# Substitutions in a helical minibinder against shikimate kinase

Target, shikimate kinase from Gammaproteobacteria: MVKTHIFLVGPMGAGKSSVGKSLAKTLKRPFLDLDSEIERRTGADIQWIFDMDGEDGFRDRESKIFSQIIEEKKCAVIATGGGLVLKKENRKLLASSGIVIYLFASKEQLIQRTKRDKKRPLLQVEDRAKVISEILDQRDPLYREVADIVFKSGSGHLSKTVKKLADKLEGDQNLAKVCKKNNQ

Starting binder, 92 residues: MTEAEKKRYVRAVREAREAFLEAGEAYVRGKGLEPRLTRRFERAARRLFRALMAMLDAVGDSDPTLRATVLDALLRLYLEVDEFEEAAERAR

Backbone model:
């Protein structure tokens, strides 16, 4: 399989969509958000994420649509859902189909992003920290397993972050030639 | 966890989420300045949280895929509460 895509992986809240959009513009590649595409193709909004039937239909639909998108699109920057890496088949597709960027966000960054400027938060902070810790403990090794680049999601300027990522990617000799020709 | 138990938890989560989204939209229309709408939003968020936590506790380690989905839904709830609060502030 030819590596033509650039994938962004990482936990929900890491900035995959915003970084992905800006990176795609810089590299002159199409951008796609996998979660948005799943909603578009299924007609289901966020509701299908709660349709947790006995067939694990949520993850099966994610995997099927991910596979379809890889075949249908070329040279795309794809922001992926935070749980895509949980299935081994998806990890294999990520590794074989493109360059994988792990947008790293620390536990503290994710907690802070959900607590800002509130005198009385609606939900208990302790439970939030526990949920985030469990998600990261489970998935950080999986994100690192598939990642070609681990990049710290920072509070700095988005454009500077994207420039650094674009420079790293332009030096990668393994990107498919067809994508580079179309961008010149 | 049996299929019947799973269906009961999923139904409770679905119903709580529908109420949460409705209460969040009303909270934004009230610009976060209407105490009754704020209390309704808070109650709906807590109801959804409790339904998700009950499901998380019930699934335990018996179904790692389902457990991961419930954890994703919990993280989404935290982010959506913040998004509704920010939208209400912008509407002012």
């Amino acid at each position: 399989m030819v590596k033509t895509h650039i994938f962004l992986v990482g936990p929900m809240g890491a900035g995959k969509s915003s970084v992905g959009k800006s990176l795609a513009k810089t590299l002159k590649r199409p951008f796609l958000d996998l979660d948005s595409e799943i909603e578009r193709r299924t007609g289901a909004d966020i509701q299908w994420i709660f349709d947790m039937d006995g067939e694990d239909g949520f993850r099966d639909r994610e995997s099927k649509i991910f596979s379809q998108i890889i075949e249908e699109k070329k040279c795309a920057v794809i922001a992926t859902g935070g749980g895509l890496v949980l299935k081994k088949e998806n990890r294999k597709l990520l590794a074989s189909s493109g360059i994988v960027i792990y947008l790293f966000a620390s536990k503290e960054q994710l907690i802070q992003r959900t607590k800002r400027d509130k005198k009385r938060p609606l939900l208990q902070v302790e439970d939030r920290a526990k949920v985030i810790s469990e998600i990261l403990d489970q998935r950080d090794p999986l994100y690192r397993e598939v990642a070609d680049i681990v990049f710290k999601s920072g509070s700095g300027h988005l454009s500077k972050t994207v420039k650094k990522l674009a420079d790293k990617l332009e030096g990668d000799q393994n990107l498919a030639k067809v994508c580079k020709k179309n961008n010149q | 966890m049996t299929e019947a138990e799973k269906k009961r938890y999923v139904r409770a989560v679905r119903e709580a989420r529908e109420a949460f989204l409705e209460a969040g939209e009303a909270y934004v229309r009230g610009k976060g300045l209407e105490p009754r709408l704020t209390r309704r939003f808070e109650r709906a968020a807590r109801r959804l949280f409790r339904a998700l936590m009950a499901m998380l506790d019930a699934v335990g380690d018996s179904d790692p895929t389902l457990r991961a989905t419930v954890l994703d839904a919990l993280l989404r709830l935290y982010l959506e509460v913040d998004e509704f609060e920010e939208a209400a502030e912008r509407a002012r």

The target site combined nonpolar residues (Met12, Phe50, Leu122, Leu123, Val131, Ile135) with charged ones (Arg59, Arg116, Asp127, Arg139). Binder helix 3 made most of the contacts, supported by helices 1 and 2. All structures and effects were computed, and none was confirmed by experiment. Each step altered the baseline, the best binder up to that point.

## Helix 3 and the target's arginines

The first step changed Thr69 to Gly, removing a side chain that grazed target Ile49, Met52 and Arg59. The variant was predicted to keep about the same affinity and was not retained. Gly69 had no steady contact, and binder Val13 and Ala73 left target Phe50, apparently at little cost.

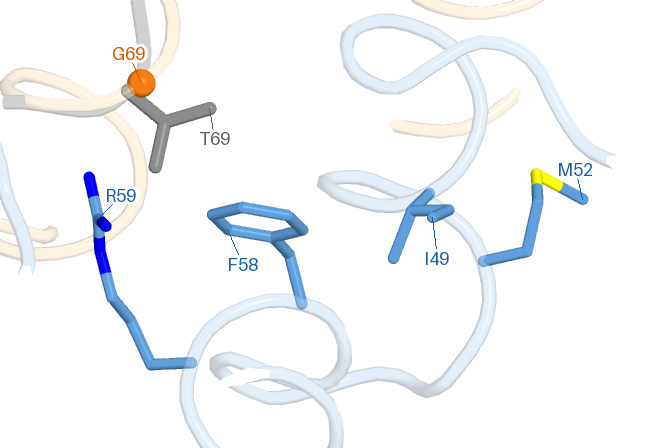
Thr69 to Gly, with the old side chain in gray, the new residue in orange and target Ile49, Met52 and Arg59 in blue. Here and below, any dashes link polar atoms that lie close in one sampled model; some don't hold up in repeat predictions, and the text doesn't count them.

The next step combined Ala68 to Gln with Thr69 to Gly. Ala68 had made a backbone hydrogen bond with target Arg139. Following both substitutions, the design was predicted to bind more tightly and became the baseline. Gln68 lay against target Leu86 and hydrogen-bonded to Gln138 and Arg139, while Gly69 brushed target Phe50. The amide may have helped, but it was not tested without Gly69.

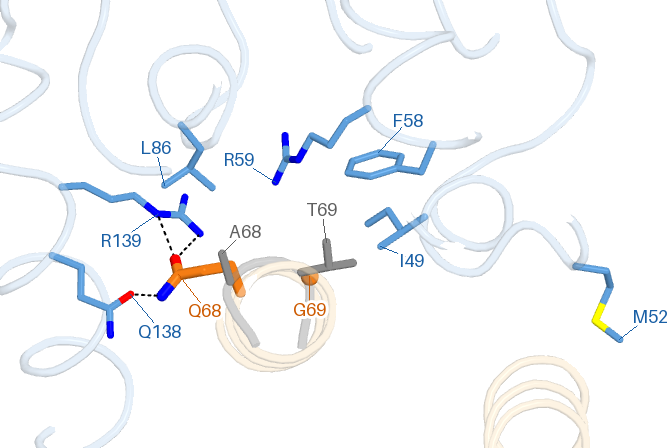
Ala68 to Gln and Thr69 to Gly, with target Met52, Arg59, Leu86, Gln138 and Arg139.

Leu77 to Phe enlarged a residue resting on target Leu123. With this substitution, the modelled complex was about as stable as before, and leucine stayed. The ring found no steady partner, suggesting that this contact mattered little.

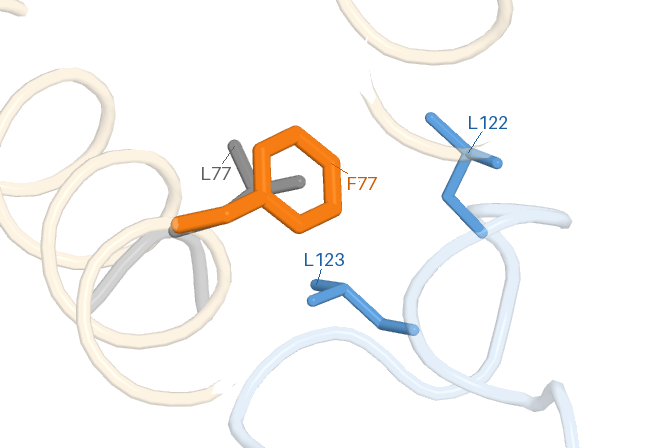
Leu77 to Phe, with target Leu122 and Leu123.

Asp82 to Val removed a carboxylate lying against target Arg116. Predicted binding surpassed that of the baseline, and valine was carried forward. Val82 packed against target Thr114, while binder Glu42 and Glu85 gained salt bridges to target Arg116. A small nonpolar side chain may suit the threonine's methyl group, leaving the arginine to other acids.

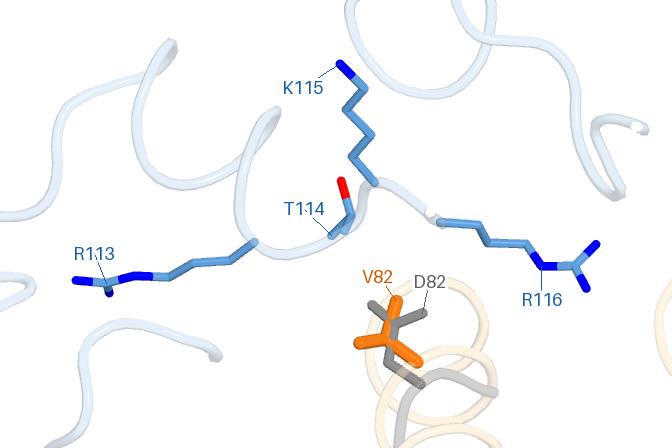
Asp82 to Val, with target Arg113, Thr114 and Arg116.

Asp72 to Glu lengthened the acid that formed salt bridges with target Arg59 and Arg139. The predicted result was impaired binding, so aspartate stayed. Glu72 kept both bridges and touched target Met12, but lay near target Glu55, and binder Gln68 left target Leu86. Charge repulsion and the extra length probably contributed.

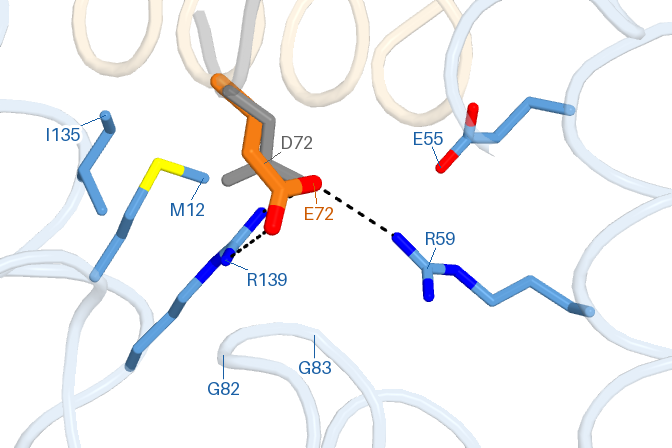
Asp72 to Glu, with target Met12, Glu55, Arg59 and Arg139.

Val82 to Ser made the residue against target Thr114 smaller and polar. Were it adopted, the target would be held more weakly by prediction, so valine remained. Ser82 only skimmed target Arg113 and Thr114, and target Arg116 lost its bridge to binder Glu42 while gaining one to Glu86. The benefit of valine therefore seemed to involve packing as well as any effect of charge.

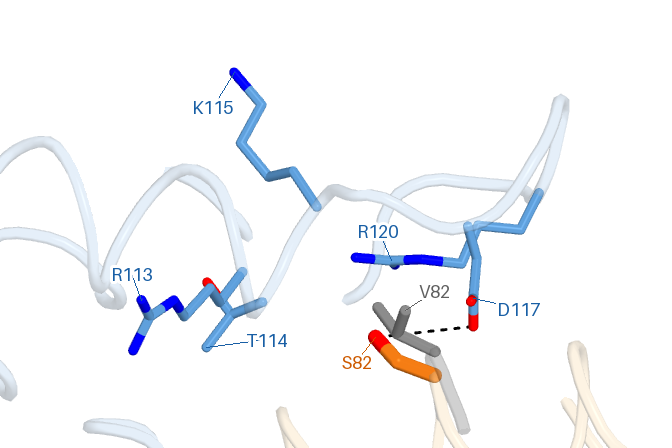
Val82 to Ser, with target Arg113 and Thr114.

Asp72 to Trp replaced the partner of target Arg59 and Arg139 with a bulky ring. The variant was predicted to lose much affinity and was discarded. Trp72 contacted target Pro11, Met12, Gly82, Ile135 and Arg139, but both salt bridges disappeared, as did the hydrogen bond from binder Gln68 to target Arg139. Added packing apparently could not replace charge pairing.

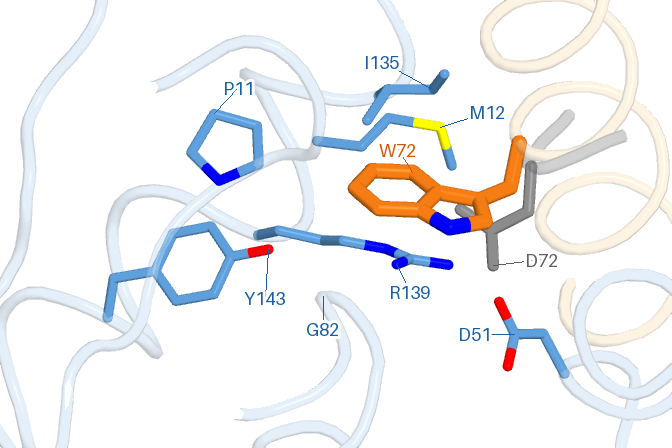
Asp72 to Trp, with target Pro11, Met12, Ile135 and Arg139.

## Helix 2 and the margins of the site

Phe49 to His altered a helix 2 ring that lay on target Leu123 and Asp127. Following this substitution, the design was expected to bind more tightly, and it became the baseline. His49 kept both partners, while binder Met53 reached target Asp127 and binder Leu66 met target Phe50. A polar ring may better suit a surface that is partly nonpolar and partly acidic.

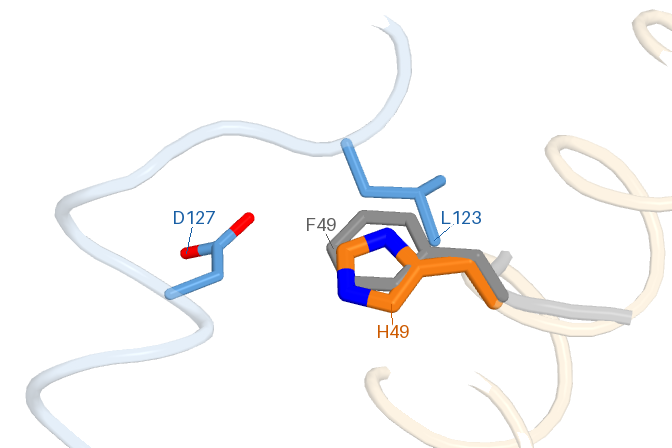
Phe49 to His, with target Leu123 and Asp127.

Gln68 to Asn shortened the helix 3 amide that contacted target Leu86, Gln138 and Arg139. With asparagine, the computed stability of the complex was about unchanged, and glutamine stayed. Asn68 kept the first two contacts but lost the hydrogen bond to target Arg139, which thus seemed dispensable.

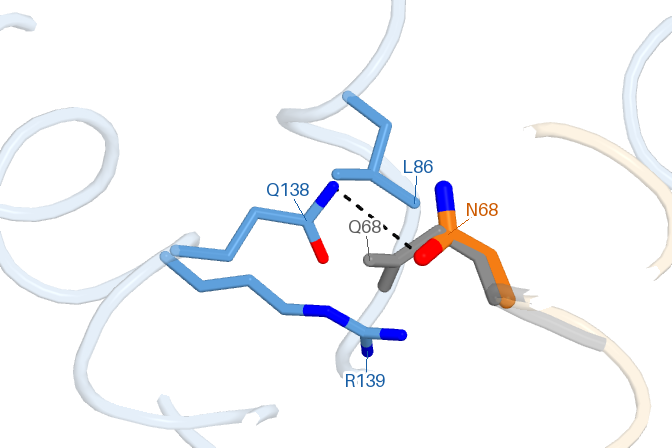
Gln68 to Asn, with target Leu86, Gln138 and Arg139.

Arg17 to Gln neutralized a helix 1 residue that formed a salt bridge with target Asp45 and touched Gln47. Predicted binding resembled that of the baseline, which was kept. Gln17 only grazed target Trp48, so the bridge probably contributed little.

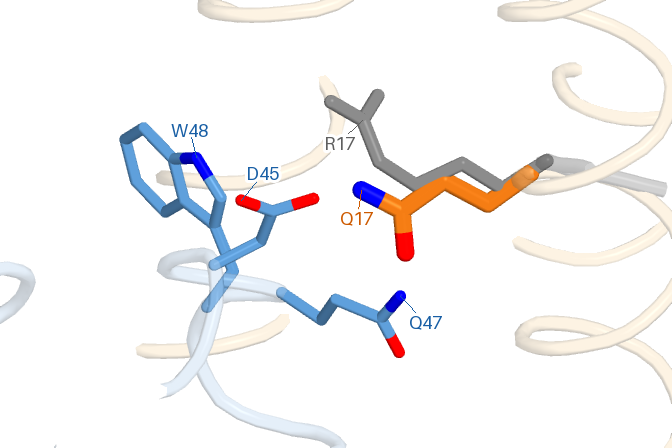
Arg17 to Gln, with target Asp45, Gln47 and Trp48.

Asp63 to Tyr changed a binder loop residue with no steady target contact. No net effect on binding was predicted, and aspartate remained. Tyr63 scarcely reached target Glu55, and a new contact between binder Lys6 and target Met52 brought no evident benefit.

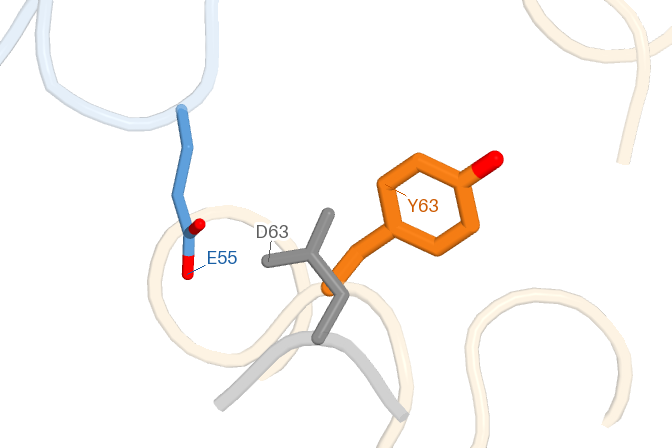
Asp63 to Tyr, with target Glu55.

Glu83 to Asp shortened a helix 3 acid that also lacked a steady partner. Were it adopted, the target would be held about equally tightly in the model, so the baseline stood. Asp83 likewise made no lasting contact, which probably explains the tolerance.

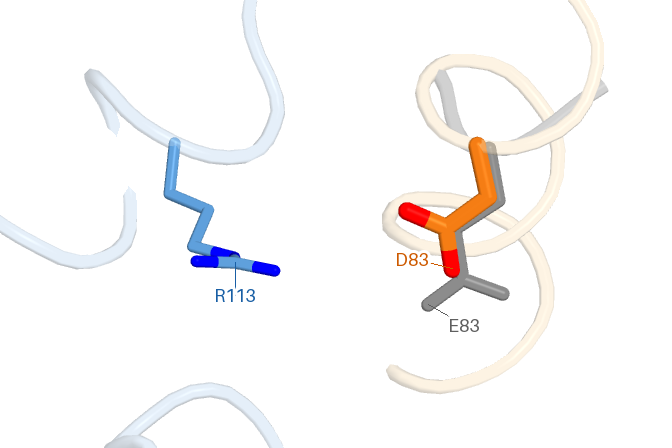
Glu83 to Asp, with target Arg113.

Glu42 to Tyr was paired with Gln68 to Leu. Glu42, in helix 2, had bridged to target Arg116 and touched Leu122, and Gln68 had hydrogen-bonded to target Gln138 and Arg139. The variant was predicted to lose affinity and was dropped. Tyr42 merely brushed target Leu122, while Leu68 met target Leu86 and Gln138 without hydrogen bonds. Lost polar interactions were a plausible cause, though neither substitution was isolated.

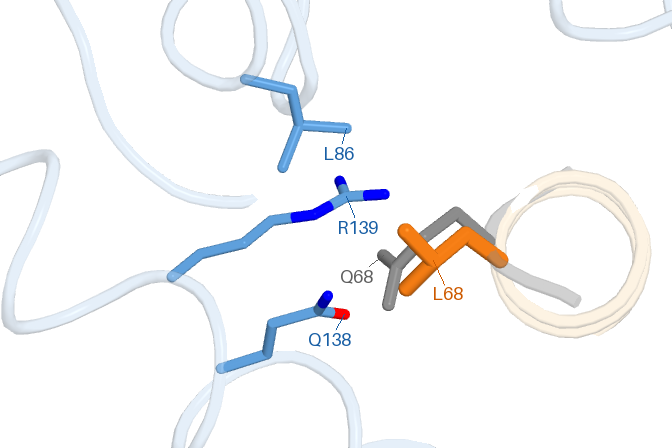
Gln68 to Leu, with target Leu86, Gln138 and Arg139.

Arg17 to Lys preserved the positive charge beside target Asp45 and Gln47. Following this substitution, the design was predicted to bind about as tightly as the baseline, and arginine stayed. Lys17 rested on target Trp48 instead, as did binder Leu48 and Arg76, again suggesting that the salt bridge was optional.

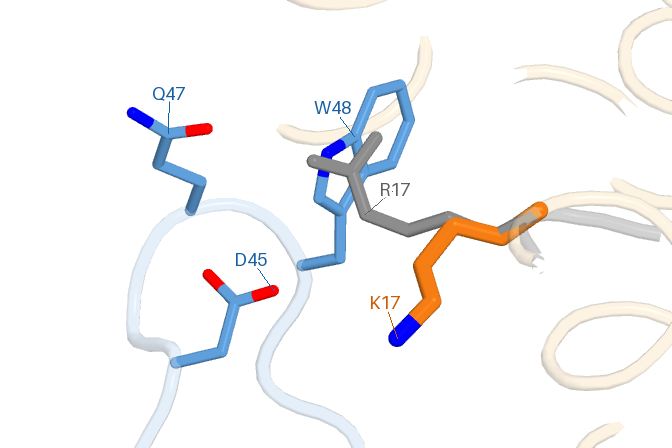
Arg17 to Lys, with target Asp45, Gln47 and Trp48.

## The contact faces of helices 2 and 3

Ala45 to Ile came with Leu71 to Ile. Ala45 had lightly touched target Leu122 and Leu123, and Leu71 had lain against target Val131, Glu134 and Ile135. With both substitutions, the modelled complex was far less stable, and neither was kept. Ile45 packed against both leucines, but Ile71 lost target Val131, binder Leu75 lost target Ile132, and binder Glu42 lost its salt bridge. Bulk at position 45 or altered branching at 71 may have shifted the helices.

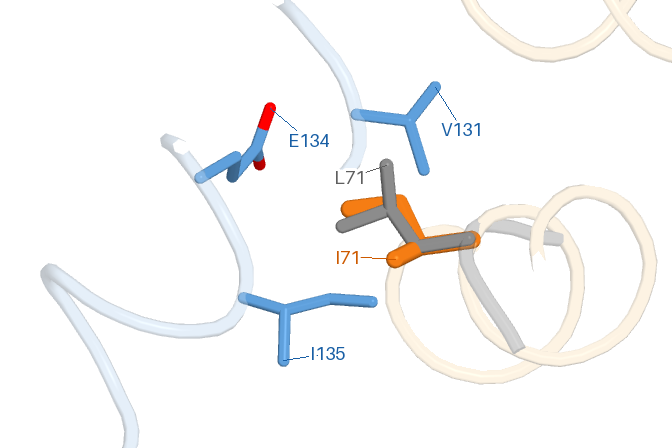
Leu71 to Ile, with target Val131, Glu134 and Ile135.

Gln68 to Ala restored the starting residue, removing the side chain that met target Leu86, Gln138 and Arg139. Predicted binding was close to that of the baseline, so glutamine remained. Ala68 made only a backbone hydrogen bond with target Arg139. The amide thus appeared unnecessary in this background, and its contacts did not fully explain the earlier gain with Gly69.

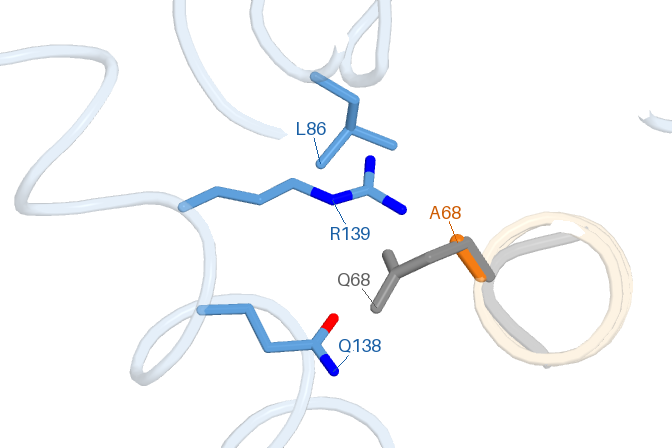
Gln68 to Ala, with target Leu86, Gln138 and Arg139.

Tyr27 to Arg, in helix 1, accompanied Ala45 to Thr. Tyr27 had grazed target Lys119, and Ala45 had grazed target Leu122 and Leu123. The predicted result was a large impairment of binding, and the pair was rejected. Arg27 had no steady contact, Thr45 only skimmed target Leu123, and binder Glu42 again lost target Arg116. Both variants that enlarged Ala45 fared badly, hinting at limited room, but each carried a second substitution.

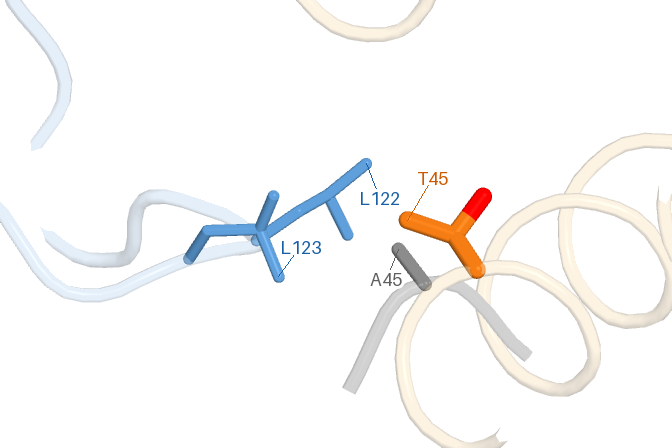
Ala45 to Thr, with target Leu122 and Leu123.

His49 to Leu removed the ring lying on target Leu123 and Asp127. Were it adopted, the target would be expected to be held more weakly, so histidine stayed. Leu49 kept only target Leu123, and binder Met53 also left target Asp127. As with phenylalanine, a nonpolar side chain seemed less suited to this acidic neighbor.

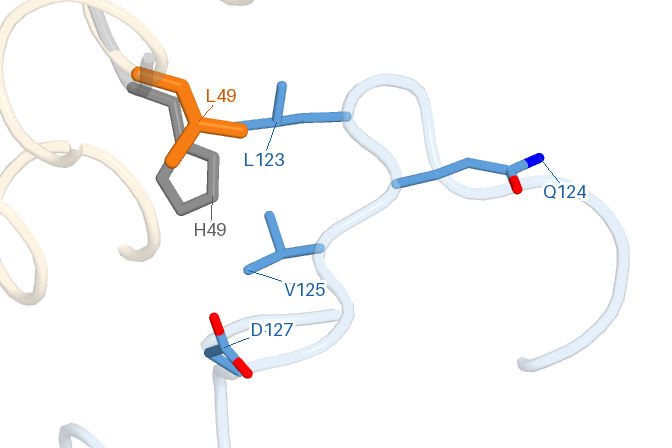
His49 to Leu, with target Leu123 and Asp127.

## The whole interface

The best design carried Ala68 to Gln, Thr69 to Gly, Asp82 to Val and Phe49 to His, and its predicted binding was far better than that of the start.

Best binder: MTEAEKKRYVRAVREAREAFLEAGEAYVRGKGLEPRLTRRFERAARRLHRALMAMLDAVGDSDPTLRQGVLDALLRLYLEVVEFEEAAERAR

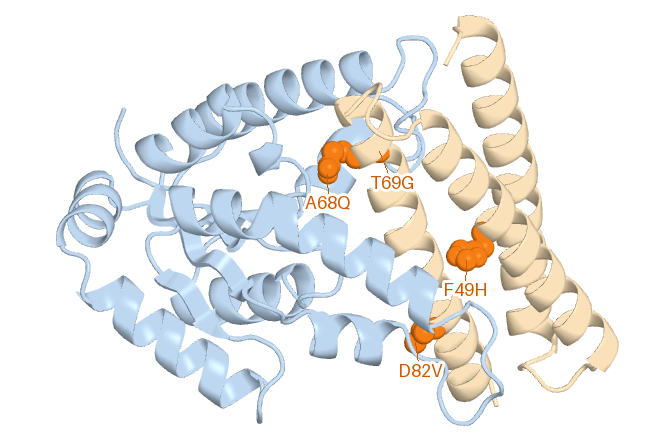
The final complex, with the target in pale blue, the binder in pale orange and side chains that differ from the start as orange spheres.

The predictions favored a short acid at binder position 72 pairing with target Arg59 and Arg139, a small nonpolar residue at 82 against target Thr114, and histidine at 49 beside target Leu123 and Asp127. Binder Leu71, Leu75, Tyr78 and Leu79 formed a largely nonpolar face over target Met12, Val131 and Ile135, although none was varied alone. Binder positions 17, 63, 68, 69, 77 and 83 tolerated the single substitutions tried.

The predictions disfavored a longer acid or a bulky ring at 72, aspartate or serine at 82, and leucine or phenylalanine at 49. With less certainty, because the evidence came from paired substitutions, they also favored keeping Ala45 small, retaining Tyr27 and Leu71, avoiding leucine at 68, and preserving the salt bridge from binder Glu42 to target Arg116.